# Reshaping an antibody against a NUMOD4 domain-containing protein

The starting design is an antibody Fv modelled against a NUMOD4 domain-containing protein from Dictyobacter, possibly just one domain of it.

Target sequence: MMERLAEVRTINEAVWANVNGRNNGVYARMADGAIHRINRARRVRGVLQVHSLHTGSWVSPVEVYQA

Starting design: VH: QVQLVQSGAEVKKPGASVKVSCKASGYTFTDGSANWVRQAPGQGLEWMGLIYTDDGETNYAQKLQGRVTMTTDTSTSTAYMELRSLRSDDTAVYYCARSSRSVPMAYWGQGTLVTVSS VL: DIQMTQSPSSLSASVGDRVTITCKASQNIYIDLGWYQQKPGKAPKRLIYSASNLQSGVPSRFSGSGSGTEFTLTISNLQPEDFATYYCQQEDVYPFTFGQGTKLEIK

Backbone model:
Amino acid sequence: MMERLAEVRTINEAVWANVNGRNNGVYARMADGAIHRINRARRVRGVLQVHSLHTGSWVSPVEVYQA
Amino acid sequence: QVQLVQSGAEVKKPGASVKVSCKASGYTFTDGSANWVRQAPGQGLEWMGLIYTDDGETNYAQKLQGRVTMTTDTSTSTAYMELRSLRSDDTAVYYCARSSRSVPMAYWGQGTLVTVSS
Amino acid sequence: DIQMTQSPSSLSASVGDRVTITCKASQNIYIDLGWYQQKPGKAPKRLIYSASNLQSGVPSRFSGSGSGTEFTLTISNLQPEDFATYYCQQEDVYPFTFGQGTKLEIK
């Protein structure tokens, strides 16, 4: 069951707890359907952005969830 | 078209250090990641660590912690990996791999052979 | 560290065959798995990211599937250029370990 996350604080708390597999991974879905594993969240001018764990790029997802 | 060019082969003695460079061209964004992977002769791939190009945060394989330093110079689009206190079992081809916007380790350098022998 | 075990370690096949390579993780890695192809003397080339997504320029005869602990790479309609060594890599937790490799040889 996936759990949707919307707030920067909640996302950052979930990704912090996920280090070394202590909880389910946190993922972002893009408008084109691509899925990124993430390790950070921020808000820039009101827009939610997440940081891809693997690419190191900031992207703007349509959904963030914990698997 | 993205191209990664690594510094040339090196021969080192045990106890020395080596610093391998990896310069990107055709790479137009300032955030991203660079991973370093090595391959001993006739062996499989071993992940060494990564660095994020925007803030310099690193994560190293625990077996290399204390001996490896990864850095970047964004003005030249170059990533560096330094391995200190070299041992004969550090003999390997060292690869850099950089991300695209959406794909990790999408672009690979040609590899740098480092030979450690007495 | 997460152990990644590939099977088989090697296989022989003919042009036109369909082959499947399996990768098993020692713990749940969700979908955080990549596949790579490496030819002798060359750098690895990424084929698949996030278990099932083809990298740009990779032929559609390559496909990836799986989640959790078991993953597969399938190559349909084998071509001469597909004879290489294939690696999986888990990308869930540091260190991002590779499988031991699967050598695909021409029969």

Numbering runs sequentially along each chain. Antibody residues carry a VH or VL label; all others belong to the target.

The Fv gathers around the target's L53–H54–T55 loop. All three VH binding loops reach it, as does the third VL loop. Nearby, VH D55 and VH E57 form salt bridges with target R40, while VL D32 and VL D92 pair with target R37.

Each step changes the best design so far. All structures and outcomes here come from computational prediction, with no laboratory measurement behind them.

## Step 1: VH E57W and VH V103L

VH E57 pairs with target R40, while VH V103 only grazes T55. With tryptophan and leucine in their places, the design ranks lower and cannot be placed reliably on the target. Losing an acid beside R40 may contribute, though the two changes cannot be separated.

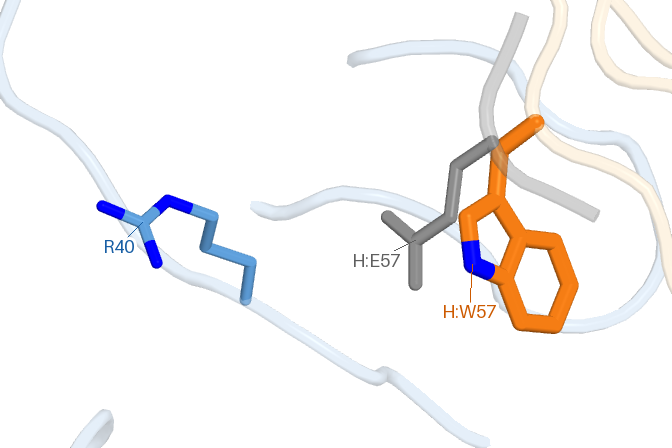
VH E57W beside target R40, with the old side chain gray, the new one orange and the target blue. In every panel, a dashed line is a polar contact in that particular model; only those that persist from model to model count as bonds in the text.

## Step 2: VL D32Y and VL V93P

VL D32 hydrogen bonds to target Y27 and pairs with R37; VL V93 has no consistent partner. The changes are computed to be unfavorable, leaving the binding position uncertain. Tyrosine may crowd the space near Y27, or proline may distort its loop.

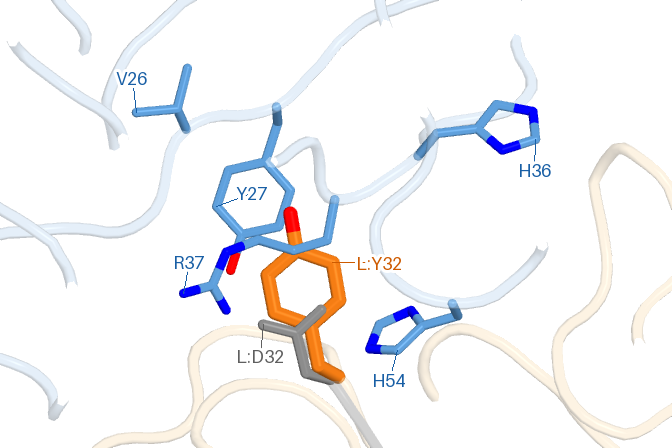
VL D32Y laid onto the earlier pose, with target Y27, R37 and H54.

## Step 3: VH P104L, VL D92E and VL F96Y

VH P104 rests against target H54 and T55, VL F96 against L53 and H54, and VL D92 holds R37. This variant ranks lower, with no dependable arrangement to inspect. All three side chains grow, perhaps by more than this region can accommodate.

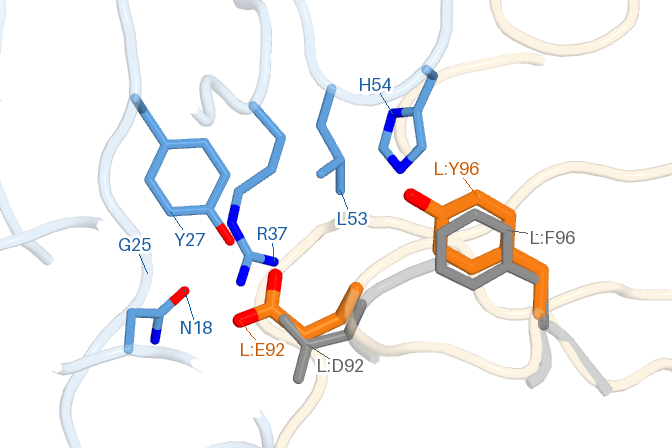
VL D92E and VL F96Y laid onto the earlier pose, with target R37, L53 and H54.

## Step 4: VH Y52E, VH S100G and VL Y30W

VH Y52 lies against target H51, L53 and G56 and hydrogen bonds to N39. VH S100 skims T55 and S57, while VL Y30 meets N23, N24 and A67. The result ranks lower and its placement is unclear. Trading a well-packed ring for a charge at VH 52 is a plausible cause.

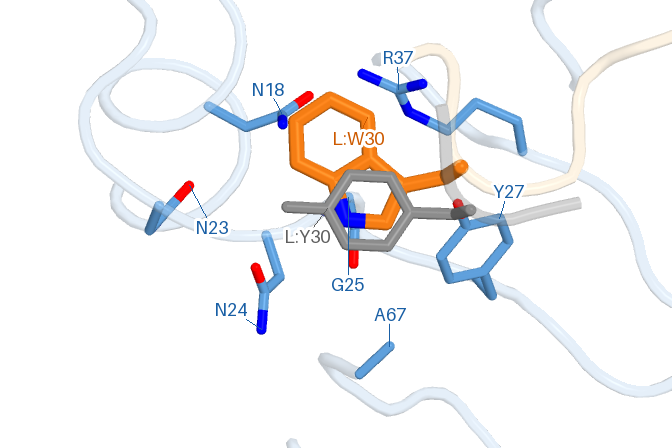
VL Y30W near target N23, N24, Y27 and A67.

## Step 5: VH R101F and VH P104L

VH R101 brushes target H36, T55 and S57, and VH P104 sits against H54 and T55. Replacing both is computed to be unfavorable, and no trustworthy complex emerges. As in step 3, the loop may miss proline's rigidity, although neither step isolates it.

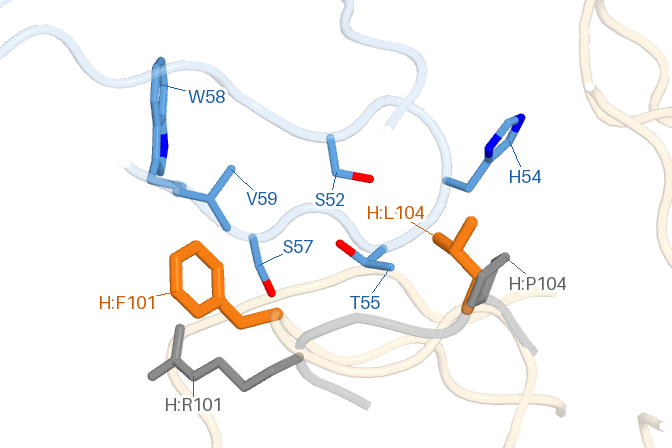
VH R101F and VH P104L laid onto the earlier pose, with target H54, T55 and S57.

## Step 6: VH S99K and VL I29F

VH S99 hydrogen bonds to the backbone of target T55; VL I29 makes no lasting contact. The variant ranks lower, so the starting design remains the best so far. The predicted geometry is unreliable, but lysine may be too long for serine's place.

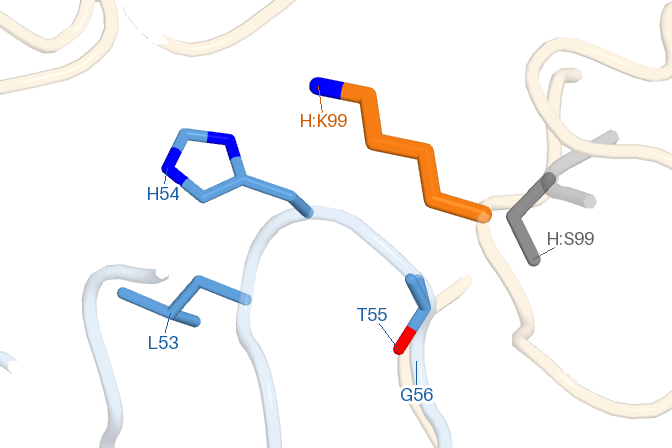
VH S99K beside target L53, H54, T55 and G56.

## Step 7: VH S102T, VL I31F and VL N53L

VH S102 lightly contacts target H36 and T55, VL I31 grazes Y27 and I35, and VL N53 has no regular partner. Together the changes are computed to be favorable and are carried forward.

VL F31 now leans on I35, VL L53 covers G33 and A34, and the VH T102 backbone bonds to H36. VL Y49 and VL S50 also engage this strand, while VH S33 and VL Y30 give up some contacts. Added nonpolar surface probably suits the strand's glycine, alanine and isoleucine, but no single change can take the credit.

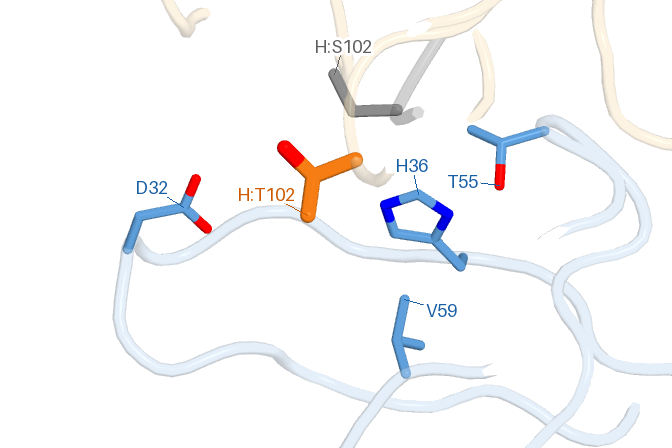
VH S102T with target D32, H36, T55 and V59.

## Step 8: VL Y30Q and VL D32S

In the updated complex, VL Y30 lies against target Y27 and A67, and VL D32 hydrogen bonds to H54. The new pair ranks far higher and becomes the best design so far.

VL Q30 keeps the same partners, VL S32 merely brushes Y27, and VL D92 gains packing against that ring. The contacts do not explain so large a gain. Smaller side chains may let the light chain settle more comfortably.

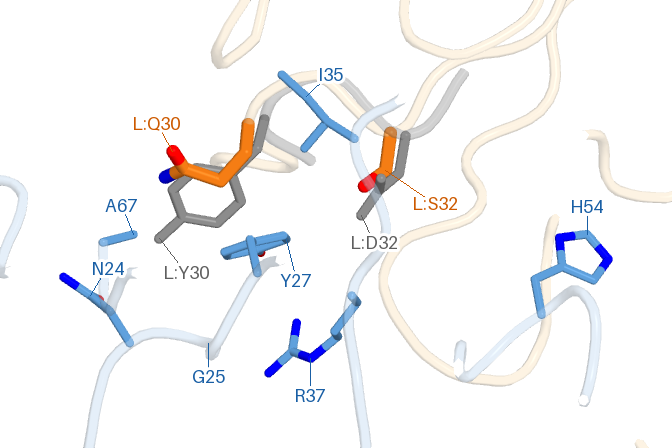
VL Y30Q and VL D32S with target Y27, R37, H54 and A67.

## Step 9: VL Y49R, VL D92E and VL F96Y

Framework residue VL Y49 rests on target A34, VL D92 engages Y27 and R37, and VL F96 meets L53 and H54. This combination ranks lower.

VL R49 gains a salt bridge with target D32, and VL E92 retains its partners. However, VL Y96 only skims L53, and VH Y52 loses N39 and H51. Looser packing around the central loop may outweigh the new charge pair.

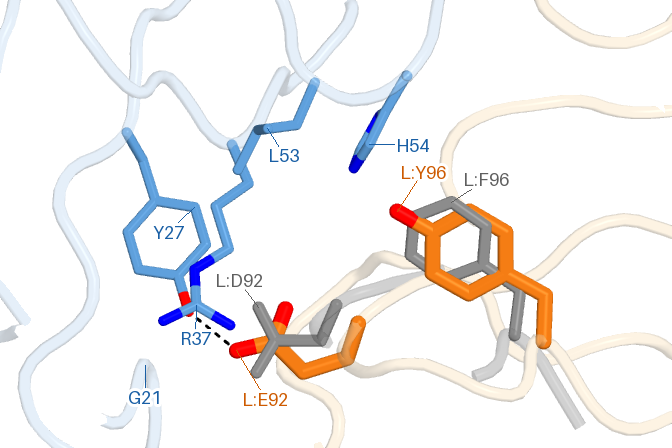
VL D92E and VL F96Y with target Y27, R37, L53 and H54.

## Step 10: VH D31E, VH S99G and VH V103F

VH D31 sits against target S57 and VH S99 against T55, which VH V103 just reaches. The changes are computed to be strongly unfavorable.

VH E31 hardly meets S57, VH G99 loses contact, and VH F103 adds nothing. VH G32 and VH S33 also lose hydrogen bonds to the backbone of G56 and T55, suggesting that the close fit along this stretch is disturbed.

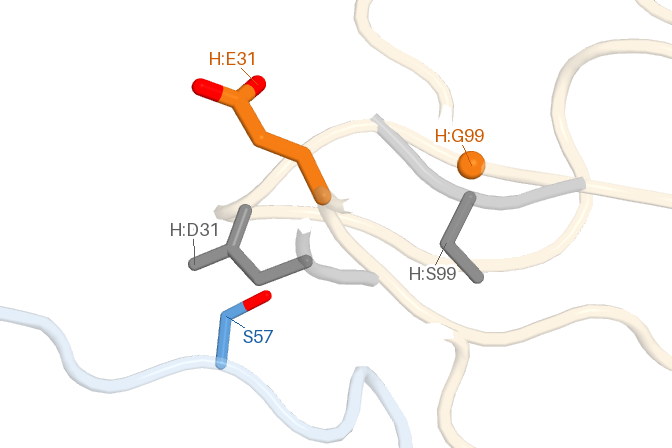
VH D31E and VH S99G with target S57, the old binder laid onto the new pose.

## Step 11: VH G32N, VL S32R and VL S50N

VH G32 bonds backbone to backbone with target G56. VL S32 grazes Y27, and VL S50 touches A34 and bonds to the I35 backbone. Enlarging all three ranks far lower.

Several contacts appear, including a hydrogen bond from VL R32 to Y27 and packing of VL N50 against I35. Yet VH N32 loses the G56 bond, and VL Q30, VL Y49 and VL L53 each lose packing. The larger residues may gain their contacts by displacing their neighbors.

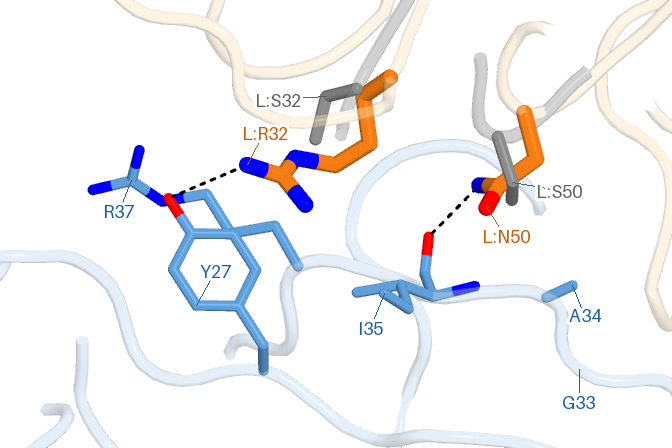
VL S50N and VL S32R with target Y27, A34 and I35.

## Step 12: VH S33D and VH V103I

VH S33 hydrogen bonds to the backbone of target H54 and T55, while VH V103 brushes T55. The outcome is computed to be unfavorable.

VH D33 keeps the backbone-to-backbone bond with T55 but loses serine's side-chain bonds, and VH I103 stays peripheral. A charged aspartate cannot donate hydrogen bonds as a hydroxyl does, which probably matters here.

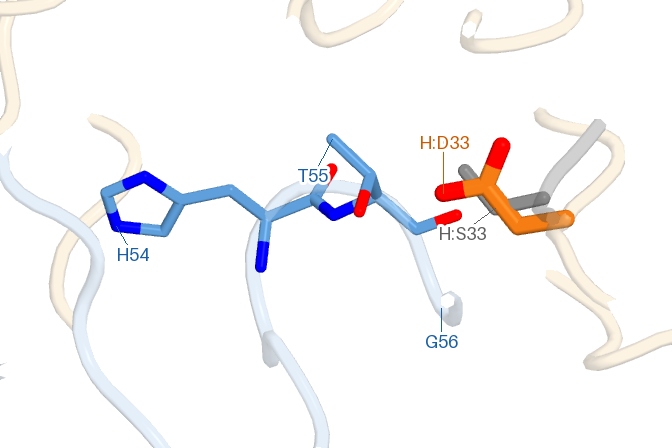
VH S33D beside target H54, T55 and G56.

## Step 13: VL F31L and VL Q89L

VL F31 leans on target I35, and VL Q89 just reaches H54. With leucine at both positions, the design ranks far lower.

VL L31 still meets I35, VL L89 has no stable contact, and VL D92 loses packing against R37. These modest differences leave the size of the drop unexplained. The ring's broader surface, or a structural role for glutamine, could matter.

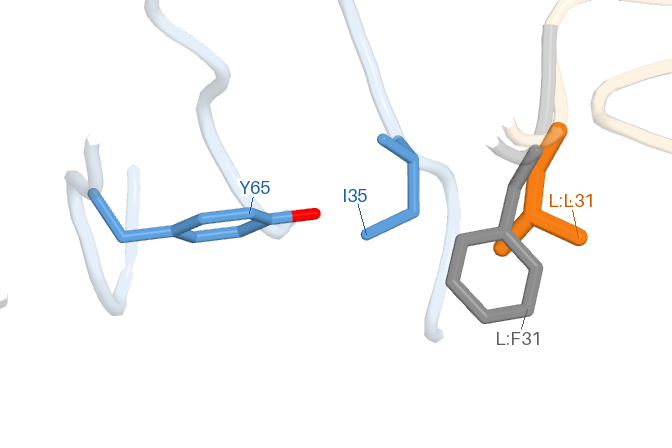
VL F31L with target I35 and Y65.

## Step 14: VH T102S and VL F96Y

VH T102 bonds through its backbone to target H36, and VL F96 lies against L53 and H54. This pair ranks lower, leaving the step 8 design in place.

VH S102 preserves the H36 bond, but VL Y96 again makes only a glancing contact with L53, and VL D92 loses packing. Tyrosine's hydroxyl may fit poorly where phenylalanine sits snugly.

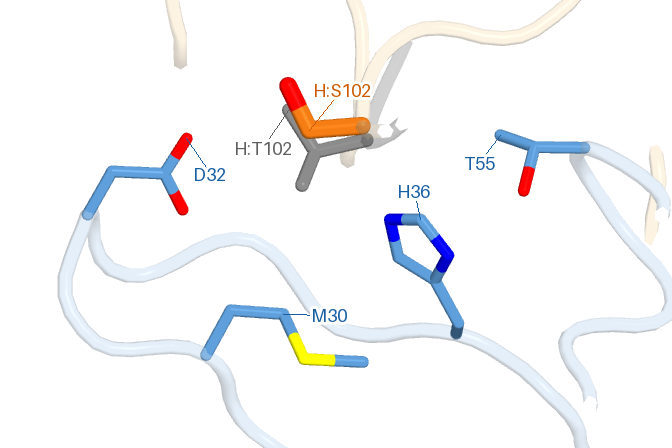
VH T102S with target M30, D32, H36 and T55.

## Step 15: VH R101E and VL Y94I

VH R101 now contacts target V59, bonds to the W58 backbone and uses its own backbone to bond to T55. VL Y94 rests on target L53. The changes are computed to be favorable, and both are kept.

VH E101 retains T55 and V59 but drops the W58 bond, while VL I94 still covers L53. VH T102 gains packing against target M30 and D32, and VL Y49 bonds to that same aspartate. The benefit may therefore come indirectly, through better seating of other residues.

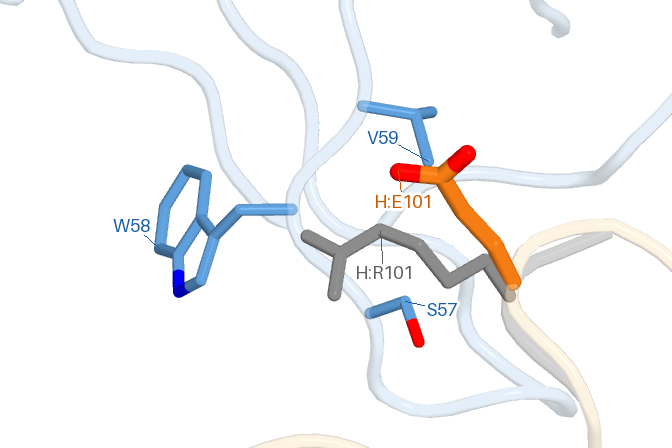
VH R101E beside target S57, W58 and V59.

## Step 16: VH E101P and VL F96Y

VH E101 engages target T55 and V59, while VL F96 meets L53 and H54. Against the step 15 design, this variant ranks far lower.

VH P101 keeps the T55 bond but loses V59, and VL Y96 once more only skims L53. VH S33 and VH N35 lose hydrogen bonds to H54, although VL E91 gains one. Proline may constrain its loop awkwardly, compounding a poor fit for tyrosine.

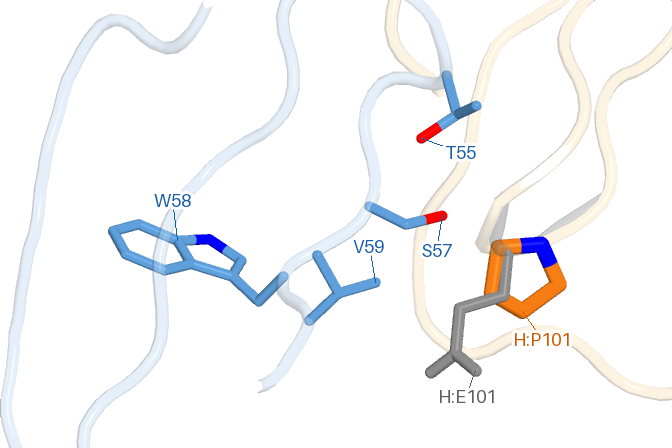
VH E101P with target T55, S57, W58 and V59.

## The resulting design

The best design overall comes from step 15. It ranks far higher than the start and has a confidently predicted interface. It carries R101E and S102T in VH, and Y30Q, I31F, D32S, N53L and Y94I in VL.

Final design: VH: QVQLVQSGAEVKKPGASVKVSCKASGYTFTDGSANWVRQAPGQGLEWMGLIYTDDGETNYAQKLQGRVTMTTDTSTSTAYMELRSLRSDDTAVYYCARSSETVPMAYWGQGTLVTVSS VL: DIQMTQSPSSLSASVGDRVTITCKASQNIQFSLGWYQQKPGKAPKRLIYSASLLQSGVPSRFSGSGSGTEFTLTISNLQPEDFATYYCQQEDVIPFTFGQGTKLEIK

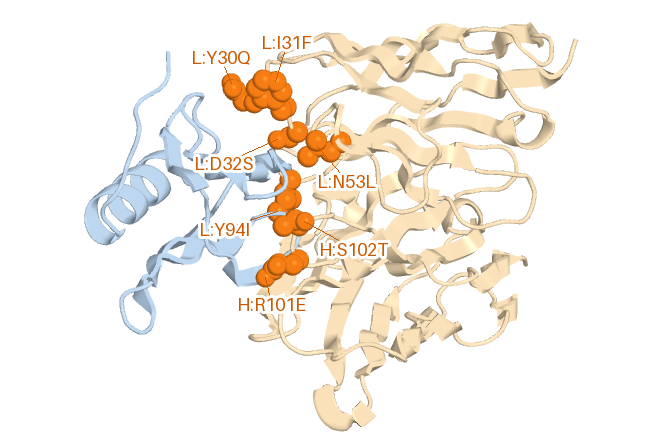
The final complex, with the target pale blue, the binder pale orange and side chains that differ from the start as orange spheres.

## What this target wants from a binder

The predictions favor a close fit around target L53 to G56. VH G32, VH S33 and VH S99 suit small residues, with a hydrogen bond donor at VH 33. VH Y52, VH P104, VL I94 and VL F96 supply aromatic or nonpolar packing, while polar VH N35 and VL E91 bond to H54.

Along target G33 to I35, they favor hydrophobic cover from VL F31, VL Y49 and VL L53, with VH T102 reaching the neighboring residues. Near target Y27, the preferred pairing is VL Q30 with a small VL S32. Acids at VH 55 and VL 92 complement target R40 and R37.

The predictions argue against enlarging the small interface residues, replacing VH P104 with leucine, or putting tyrosine at VL 96. Because changes always come in groups, these preferences are inferences. An extra salt bridge or hydrogen bond is not enough to expect tighter binding when the fit around the central loop suffers.